Shaping a minibinder against Tum1

The starting design was an 80-residue minibinder of helices and strands, and it had no well-defined position on its target. That target was Tum1, a probable 3-mercaptopyruvate sulfurtransferase from Schizosaccharomyces pombe. All structures, gains, losses and ties described here were computed rather than measured.

Target sequence: MFSVGKKISFILPIKGVLQKLKDNAQKTVLLDATWYLPTDTKNGKKEYLESRLPGAQYFDIDEAKDHKNPLPHMLPPADEFASYVGKLGIDRNTNVIIYDRKGFFSSPRVFWTFKVFGHEHVFLFPNAFNAWKTEGLELETGEPRTPKPVVYEGAKLNKDLVASFDDIVKVIESPDAAGVHIVDARAHERFLGNVPESRPGLASGHIPTSINIPFTETTAAGITAPKPEEDLEKVFSSHGLTDKSVPIITSCGSGVTASVLFAALKECGFKDVRVYDESWSGYGKRANEDSSLLATGP

Starting binder: DKYVRIRISGVDPELLRKFAEEVQRIAEKYGVKVEIYVDGDTIEITLRGLSEDTAEWLILELRFLAYELGIKVEVEFRKE

Computed backbone of the complex, before any changes:
């Protein structure tokens, strides 16, 4: 009797989360990675300060970034990442379980960030607040717990998980020889170039050769959870993504929703997935100055 | 009777039309009825036939669509 092999999922149901939290052999830290769109009236830090999963620390995507880069949400230097997470009580051997209040929106960006710097014990907990309440567990209120800072050693950027502008150019200059799929997580009208970009100086359109999979096609119940793996495979195959060995680069406006696609693709067993961290925020500026970098329409 | 209402004004008419087209596509995803009123540079979209849970997800998708398109929207949910 043989069973079909299945990869170990980094997306945990509540029971998997609770098992890791009670494991005395390895420290577990919950991260609240809640981030809201600039047009939203809600504030993730404020909500975290009011209530959270017990013992959760707040990971601020807008604080843990490259402060020298004018582009939004760019990855921090490795030593600054290490200092940031060390202050949250996280070392290399810590299990990190990441949630966000929307369910499956900003937490994949933080998941990807940990993976990029070589942290292997990192997991996603979608639909966390509903799952927690359904299990009969209480939220923590009042003043958040203060973690004991630790030293995080060995943070090093893994270039296999990050795409650069030069990587994009190589693909569009020789698309057949490159054999790489560029996948754009943005809304369809932005991909088509049918609407102006909200930020000044960005071209309207998309990276030549790229395909559009708006990230909400990969989520269930709005954006509370990823779709089940079998439904994700249908989404990707309907867009021509069937060979799990073919390299994929995800892009979006600023790298947040491209990380949703990153997590969904990895869950489906795609082996080589990178996020283009600059995304349209950087690329769109260059495309204004060089028409060979810009495509519009289907 | 429950509904979600979206109001947008002071935005390019072509952008408003494309926003409305995307709203209709999203509404089909959730199986809800869409009523659209357009008056010059103002659009009012009303989505009906939805549960409170569906309304929460719909509002989130609509806010994300508005952010991606670079438009400011007023979104409200009414119960009754």
């Amino acid at each position: 009797m043989f069973s079909v092999g299945k990869k170990i999922s980094f997306i945990l149901p509540i029971k998997g989360v609770l098992q890791k939290l009670k494991d005395n052999a390895q420290k577990t830290v919950l991260l609240d990675a809640t981030w809201y769109l600039p047009t939203d009236t809600k504030n993730g830090k404020k909500e975290y300060l009011e209530s959270r999963l017990p013992g959760a620390q707040y990971f601020d995507i807008d604080e843990a970034k490259d402060h020298k880069n004018p582009l939004p949400h760019m990855l921090p230097p490795a030593d600054e990442f290490a200092s940031y997470v060390g202050k949250l009580g996280i070392d290399r051997n810590t299990n990190v379980i990441i949630y966000d209040r929307k369910g499956f929106f900003s937490s994949p960006r933080v998941f990807w960030t940990f993976k990029v710097f070589g942290h292997e014990h990192v997991f996603l907990f979608p639909n966390a607040f509903n799952a927690w309440k359904t299990e009969g567990l209480e939220l923590e209120t009042g003043e958040p717990r203060t973690p004991k800072p630790v030293v995080y050693e060995g943070a090093k950027l893994n270039k296999d998980l990050v795409a650069s502008f030069d990587d994009i150019v190589k693909v569009i200059e020789s698309p057949d020889a490159a054999g790489v799929h560029i996948v754009d997580a943005r809304a369809h009208e932005r991909f088509l170039g049918n609407v102006p970009e909200s930020r000044p100086g960005l071209a309207s359109g998309h990276i030549p050769t790229s395909i559009n999979i708006p990230f909400t096609e990969t989520t269930a119940a709005g954006i509370t959870a990823p779709k089940p793996e079998e439904d994700l495979e249908k989404v990707f195959s309907s867009h021509g993504l069937t060979d799990k060995s073919v390299p994929i680069i995800t892009s979006c406006g600023s790298g947040v929703t491209a990380s949703v696609l990153f997590a969904a693709l990895k869950e489906c067993g795609f082996k080589d997935v990178r996020v283009y961290d600059e995304s349209w925020s950087g690329y769109g500026k260059r495309a204004n100055e060089d028409s060979s970098l810009l495509a519009t329409g289907p | 009777d429950k509904y979600v209402r979206i109001r947008i004004s002071g935005v390019d008419p072509e952008l408003l039309r494309k926003f409305a087209e995307e709203v209709q596509r999203i509404a089909e995803k959730y199986g809800v009825k869409v009523e659209i009123y357009v008056d010059g540079d103002t659009i009012e979209i009303t989505l009906r036939g939805l549960s409170e849970d569906t309304a929460e997800w719909l509002i989130l998708e609509l806010r994300f669509l508005a952010y991606e398109l670079g438009i400011k929207v007023e979104v409200e949910f009414r119960k009754e």

Round 1 tried K18L in the binder's first helix. For this binder, the change was predicted to be neutral, leaving it as poor as before. Replacing charged lysine with nonpolar leucine did not settle it on the target, and the starting design stayed.

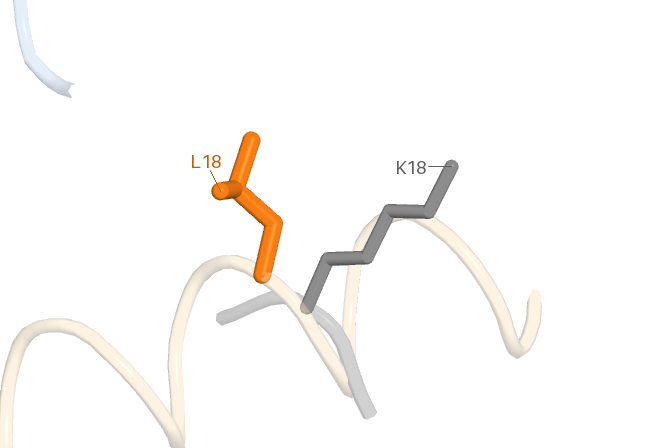
K18L, with the old binder laid onto the new pose, the old side chain gray and the new orange; target residues, blue in close-ups, are here too distant to draw. Only one of the repeated predictions is pictured each time, with dashes for its possible hydrogen bonds; the discussion ignores those that don't recur across predictions.

Round 2 made L60M and F64W in the second helix. Once both were in place, the modelled interaction remained as poor as at the start. Flexible methionine and a larger aromatic ring still gave no reliable placement, and the pair was dropped.

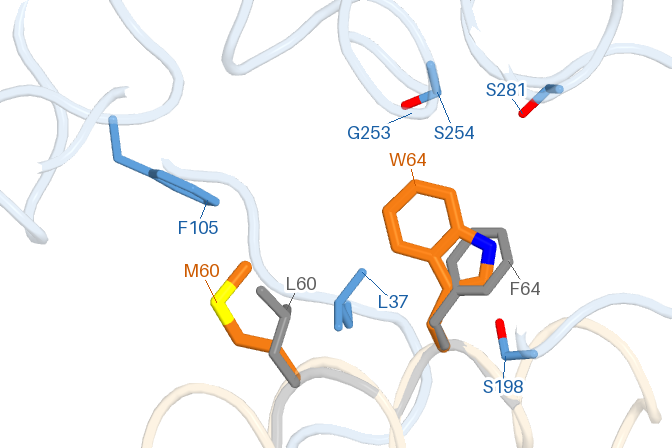
L60M and F64W near target Leu37, Phe105 and Ser198, with the old binder laid onto the new pose.

Round 3 combined L60F and F64W. The predicted effect on binding was favorable, and this became the best design so far. Its placement remained uncertain, so contacts could not explain the gain. It differed from round 2 only at position 60, however, so phenylalanine outperformed methionine there when binder Trp64 was present.

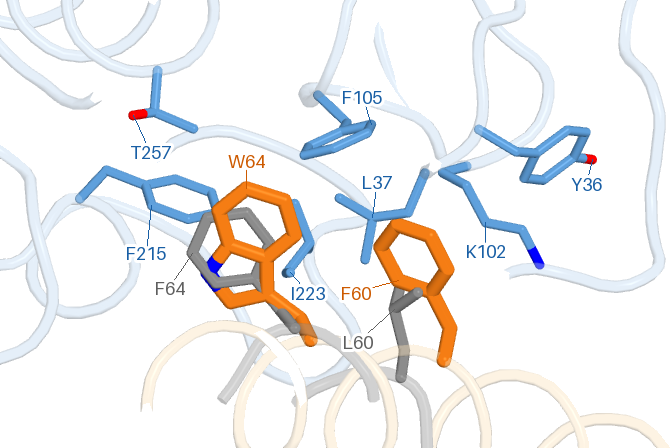
L60F and F64W among target Tyr36, Leu37, Lys102, Phe105, Phe215 and Ile223.

Round 4 put Q24I and K29L into the first helix. With these, the binder was expected to hold the target less firmly, and neither was kept. Both exchanged polar side chains for greasy ones, but without a dependable pose the cause stayed unclear.

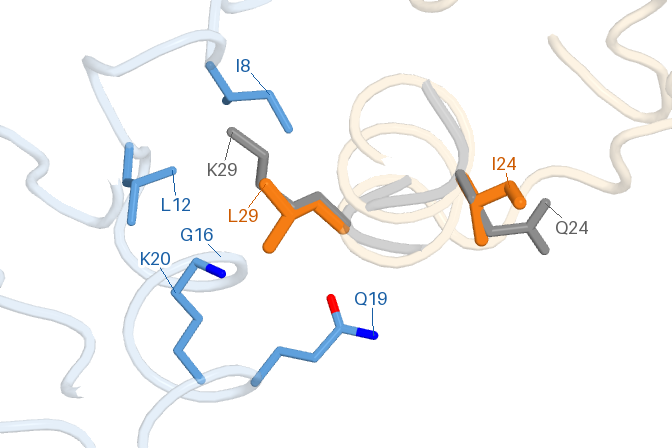
Q24I and K29L with target Ile8, Leu12, Gln19 and Lys20, the old binder overlaid on the new pose.

Round 5 paired E22R with Q24I on the same helix. Following these changes, computed binding was reduced, and the round 3 design stood. The charge reversal and the isoleucine came together in a binder of uncertain position, so neither could be blamed alone.

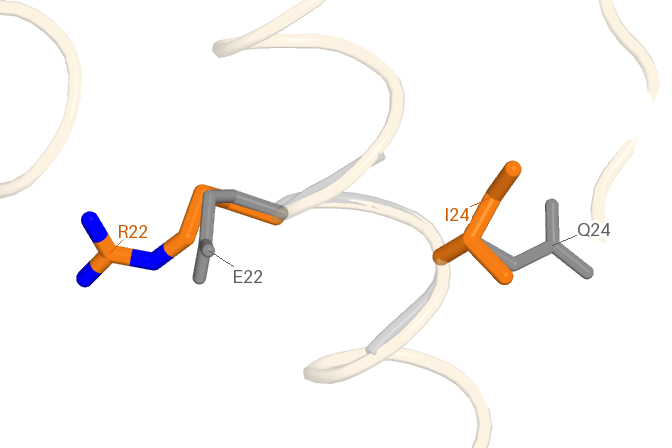
E22R and Q24I, the old binder overlaid on the new pose, with no target residue near enough to draw.

Round 6 joined E22M and Q24I to Y67W in the second helix. For this binder, the set was predicted to be roughly neutral and was not adopted. The added nonpolar surface still yielded no trustworthy contacts.

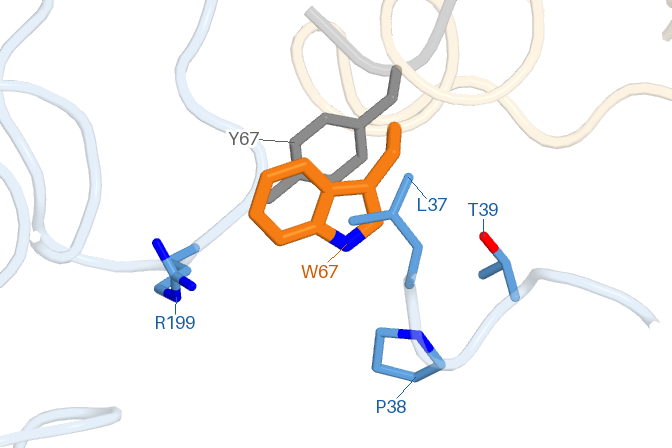
Y67W beside target Leu37, Pro38, Thr39 and Arg199.

Round 7 brought L15I and K18M to the first helix and F60M to the second. Once they were made, the modelled interaction was undermined, and they were discarded. Losing the ring of binder Phe60 may have mattered, in line with rounds 2 and 3, but the accompanying changes and unsettled pose left that open.

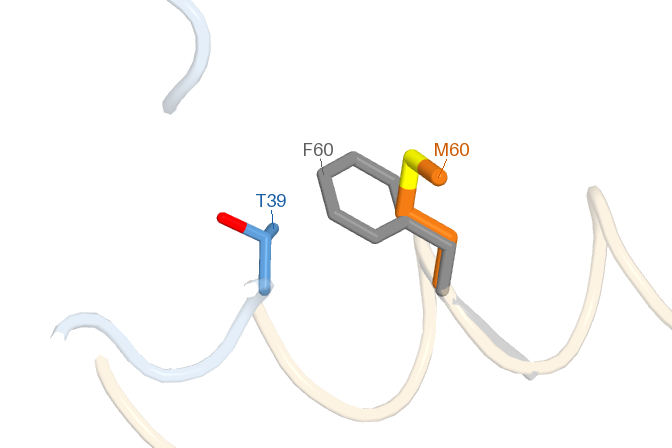
F60M near target Thr39, the old binder overlaid on the new pose.

Round 8 introduced K29E in the first helix, T42K in the third strand and W57F in the second helix. The predicted effect was strongly favorable, and all three were carried forward. The binder now had a definite pose, with its Phe57 resting against target Lys102 and Thr224, whose side chains both offer carbon surface to a ring. Binder Glu29 only grazed target Gly222, and binder Lys42 made no lasting contact. That pointed to Phe57, although this round did not isolate it.

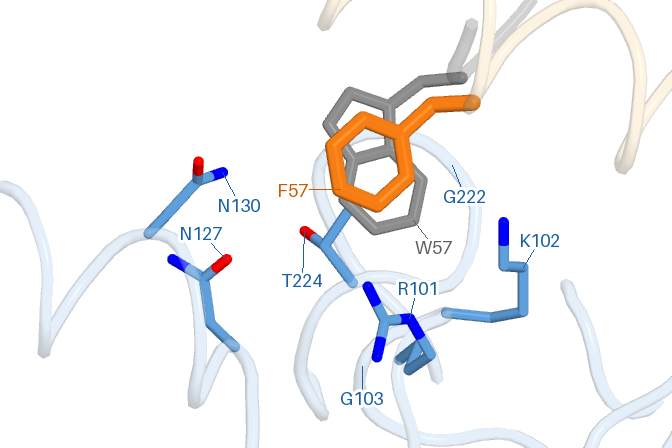
W57F among target Arg101, Lys102, Gly103, Gly222 and Thr224.

Round 9 tried F57W with L69M, both in the second helix. With this pair, the binder was predicted to hold the target far less firmly, and the round 8 design stayed. Beforehand, binder Phe57 had met target Lys102 and Thr224, and binder Leu69 had leaned on target Glu189. Afterward the binder could no longer be placed reliably.

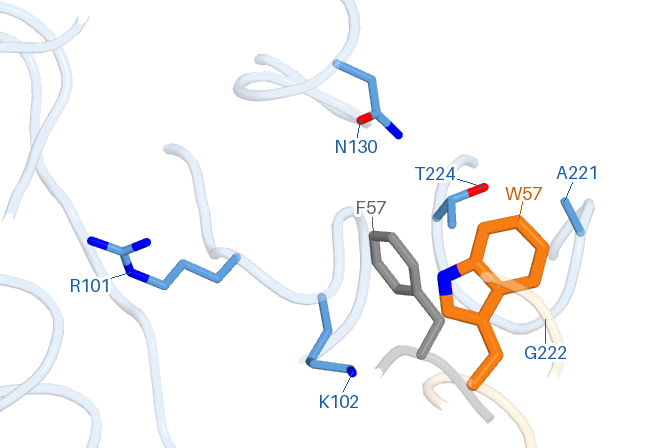
F57W near target Arg101, Lys102, Ala221, Gly222 and Thr224.

Round 10 made F57W alone. Following this reversal, computed binding was greatly reduced, so phenylalanine stayed. The defined pose vanished again, along with the packing on target Lys102 and Thr224. Phe57 was therefore needed for the gain in round 8, perhaps because the larger tryptophan fitted poorly in this version of the interface.

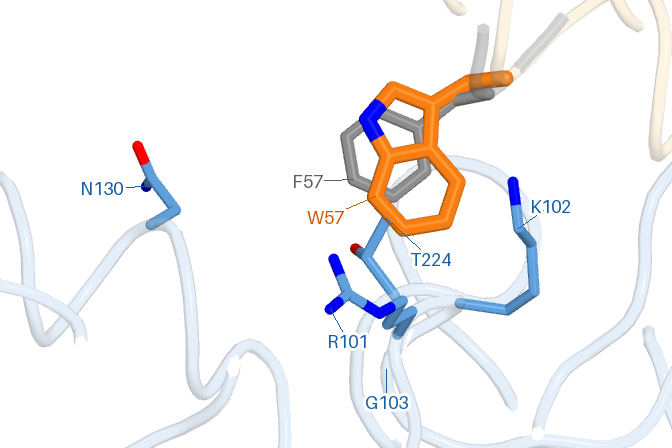
F57W near target Arg101, Lys102, Gly103, Asn130 and Thr224.

Round 11 made E61T, one helical turn from binder Phe57. For this binder, the change was predicted to help binding, giving a new best design so far. Glutamate had only brushed target Gly222 and Ile223, whereas threonine sat against Gly222. Binder Tyr30 gained contact with target Ala221, and binder Trp64 exchanged target Thr257 for Ala187 and Thr216. A short, uncharged side chain plausibly let the helix settle against the target's loop.

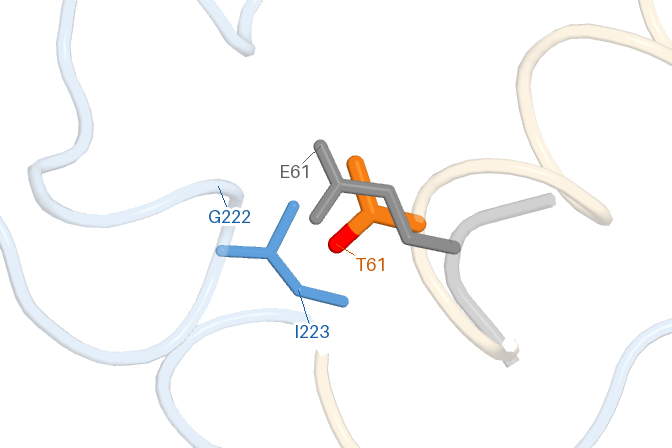
E61T beside target Gly222 and Ile223.

Round 12 tried T61Y. Once it was made, the modelled interaction weakened, and threonine was retained. Tyrosine reached target Thr216 and Ile223 instead of Gly222. Binder Glu29 gained a hydrogen bond to the backbone of target Ala221, and binder Glu56 a salt bridge to target Lys42. However, binder Tyr30, Phe57 and Trp64 lost their respective contacts with target Gly222, Lys102 and Ala187. The bulky ring seemed to disturb more useful packing than it added.

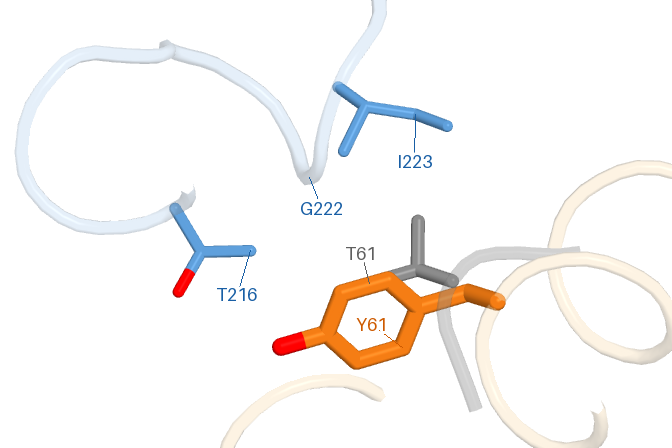
T61Y beside target Thr216, Gly222 and Ile223.

Round 13 returned to F57W, now alongside binder Thr61. The predicted effect was about neutral, and Phe57 was kept. Tryptophan lay against target Ala221 and Gly222 rather than Lys102 and Thr224, while binder Tyr30 lost target Gly222. Only position 61 distinguished this variant from round 10, suggesting that threonine let the interface accommodate a ring that it could not with glutamate.

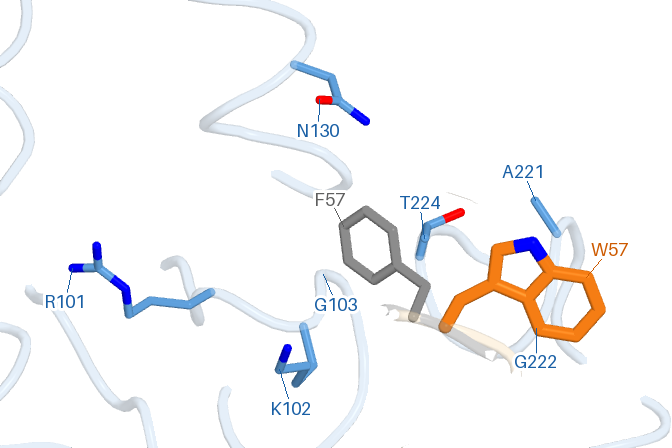
F57W among target Lys102, Ala221, Gly222 and Thr224.

Round 14 combined Q24I and F57W with V75I in the fourth strand. With these, the binder was expected to hold the target about as firmly, and none was kept. Positions 24 and 75 had no persistent target contact before or after. Binder Trp57 touched target Lys102 and Thr224 as phenylalanine had, adding Arg101, Gly103 and a hydrogen bond to the Lys102 backbone. Binder Glu29 also engaged target Ala220 and Ala221. These extra contacts brought no clear predicted benefit.

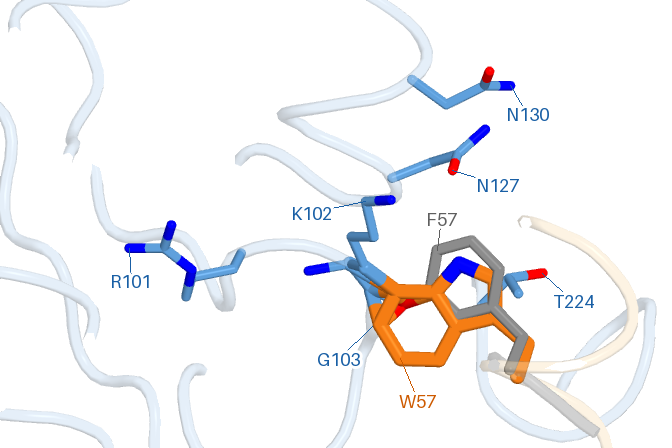
F57W among target Arg101, Lys102, Gly103, Asn127 and Thr224.

Round 15 paired Q24I with T61Y. Following these changes, predicted binding was reduced, and both were dropped. Position 24 again made no stable contact, while tyrosine touched target Ile223 as well as Gly222. Binder Glu56 gained a salt bridge to target Lys42, but binder Phe57 traded target Lys102 for Ala221 and Gly222, both of which binder Tyr30 lost. As in round 12, bulk at position 61 appeared to disrupt its neighbors.

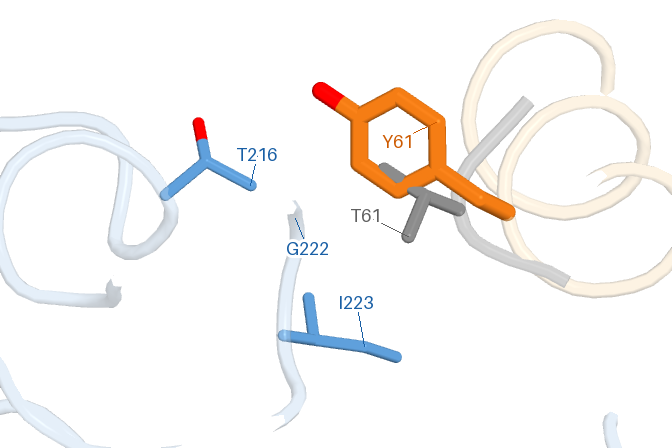
T61Y with target Thr216, Gly222 and Ile223.

The best design overall came from round 11 and carried K29E, T42K, W57F, L60F, E61T and F64W. It was predicted to bind far better than the start, with moderate confidence in its modelled interface.

Final binder: DKYVRIRISGVDPELLRKFAEEVQRIAEEYGVKVEIYVDGDKIEITLRGLSEDTAEFLIFTLRWLAYELGIKVEVEFRKE

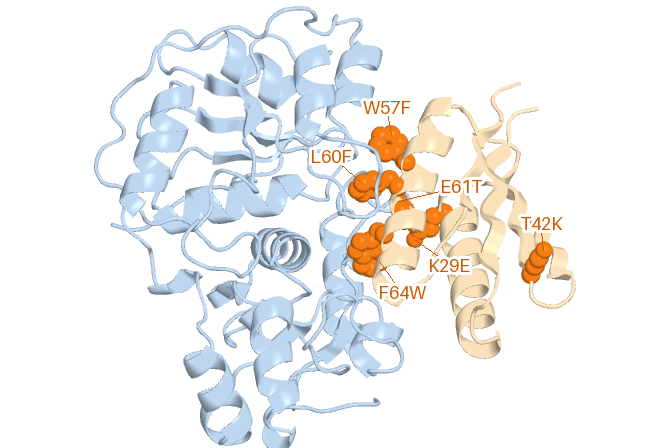
The whole final complex, with the target pale blue, the binder pale orange and side chains that differ from the start as orange spheres.

The predictions favored an aromatic face on the binder's second helix, laid largely across target loops. Binder Phe60 nestled among target Tyr36, Lys102, Phe105 and Ile223. Binder Trp64, never tested alone, met target Leu37, Phe105, Ala187, Phe215 and Thr216, and binder Tyr67 covered target Leu37, Pro38 and Thr39.

Inherited residues completed the modelled interface, although their individual worth was not established. Binder Lys18, Glu56 and Glu68 formed salt bridges with target Glu189, Lys102 and Arg190, respectively. Binder Tyr30 hydrogen-bonded to the backbone of target Ala221, and binder Leu15 and Leu69 rested on target Glu189.

The clearest predicted preferences on the binder were phenylalanine over methionine at position 60, small uncharged threonine at 61, and phenylalanine at 57, where tryptophan matched it only alongside Thr61. The predictions argued against tyrosine at 61 and against pairing Trp57 with Glu61, and none of the variants that added greasy residues to the first helix came out ahead.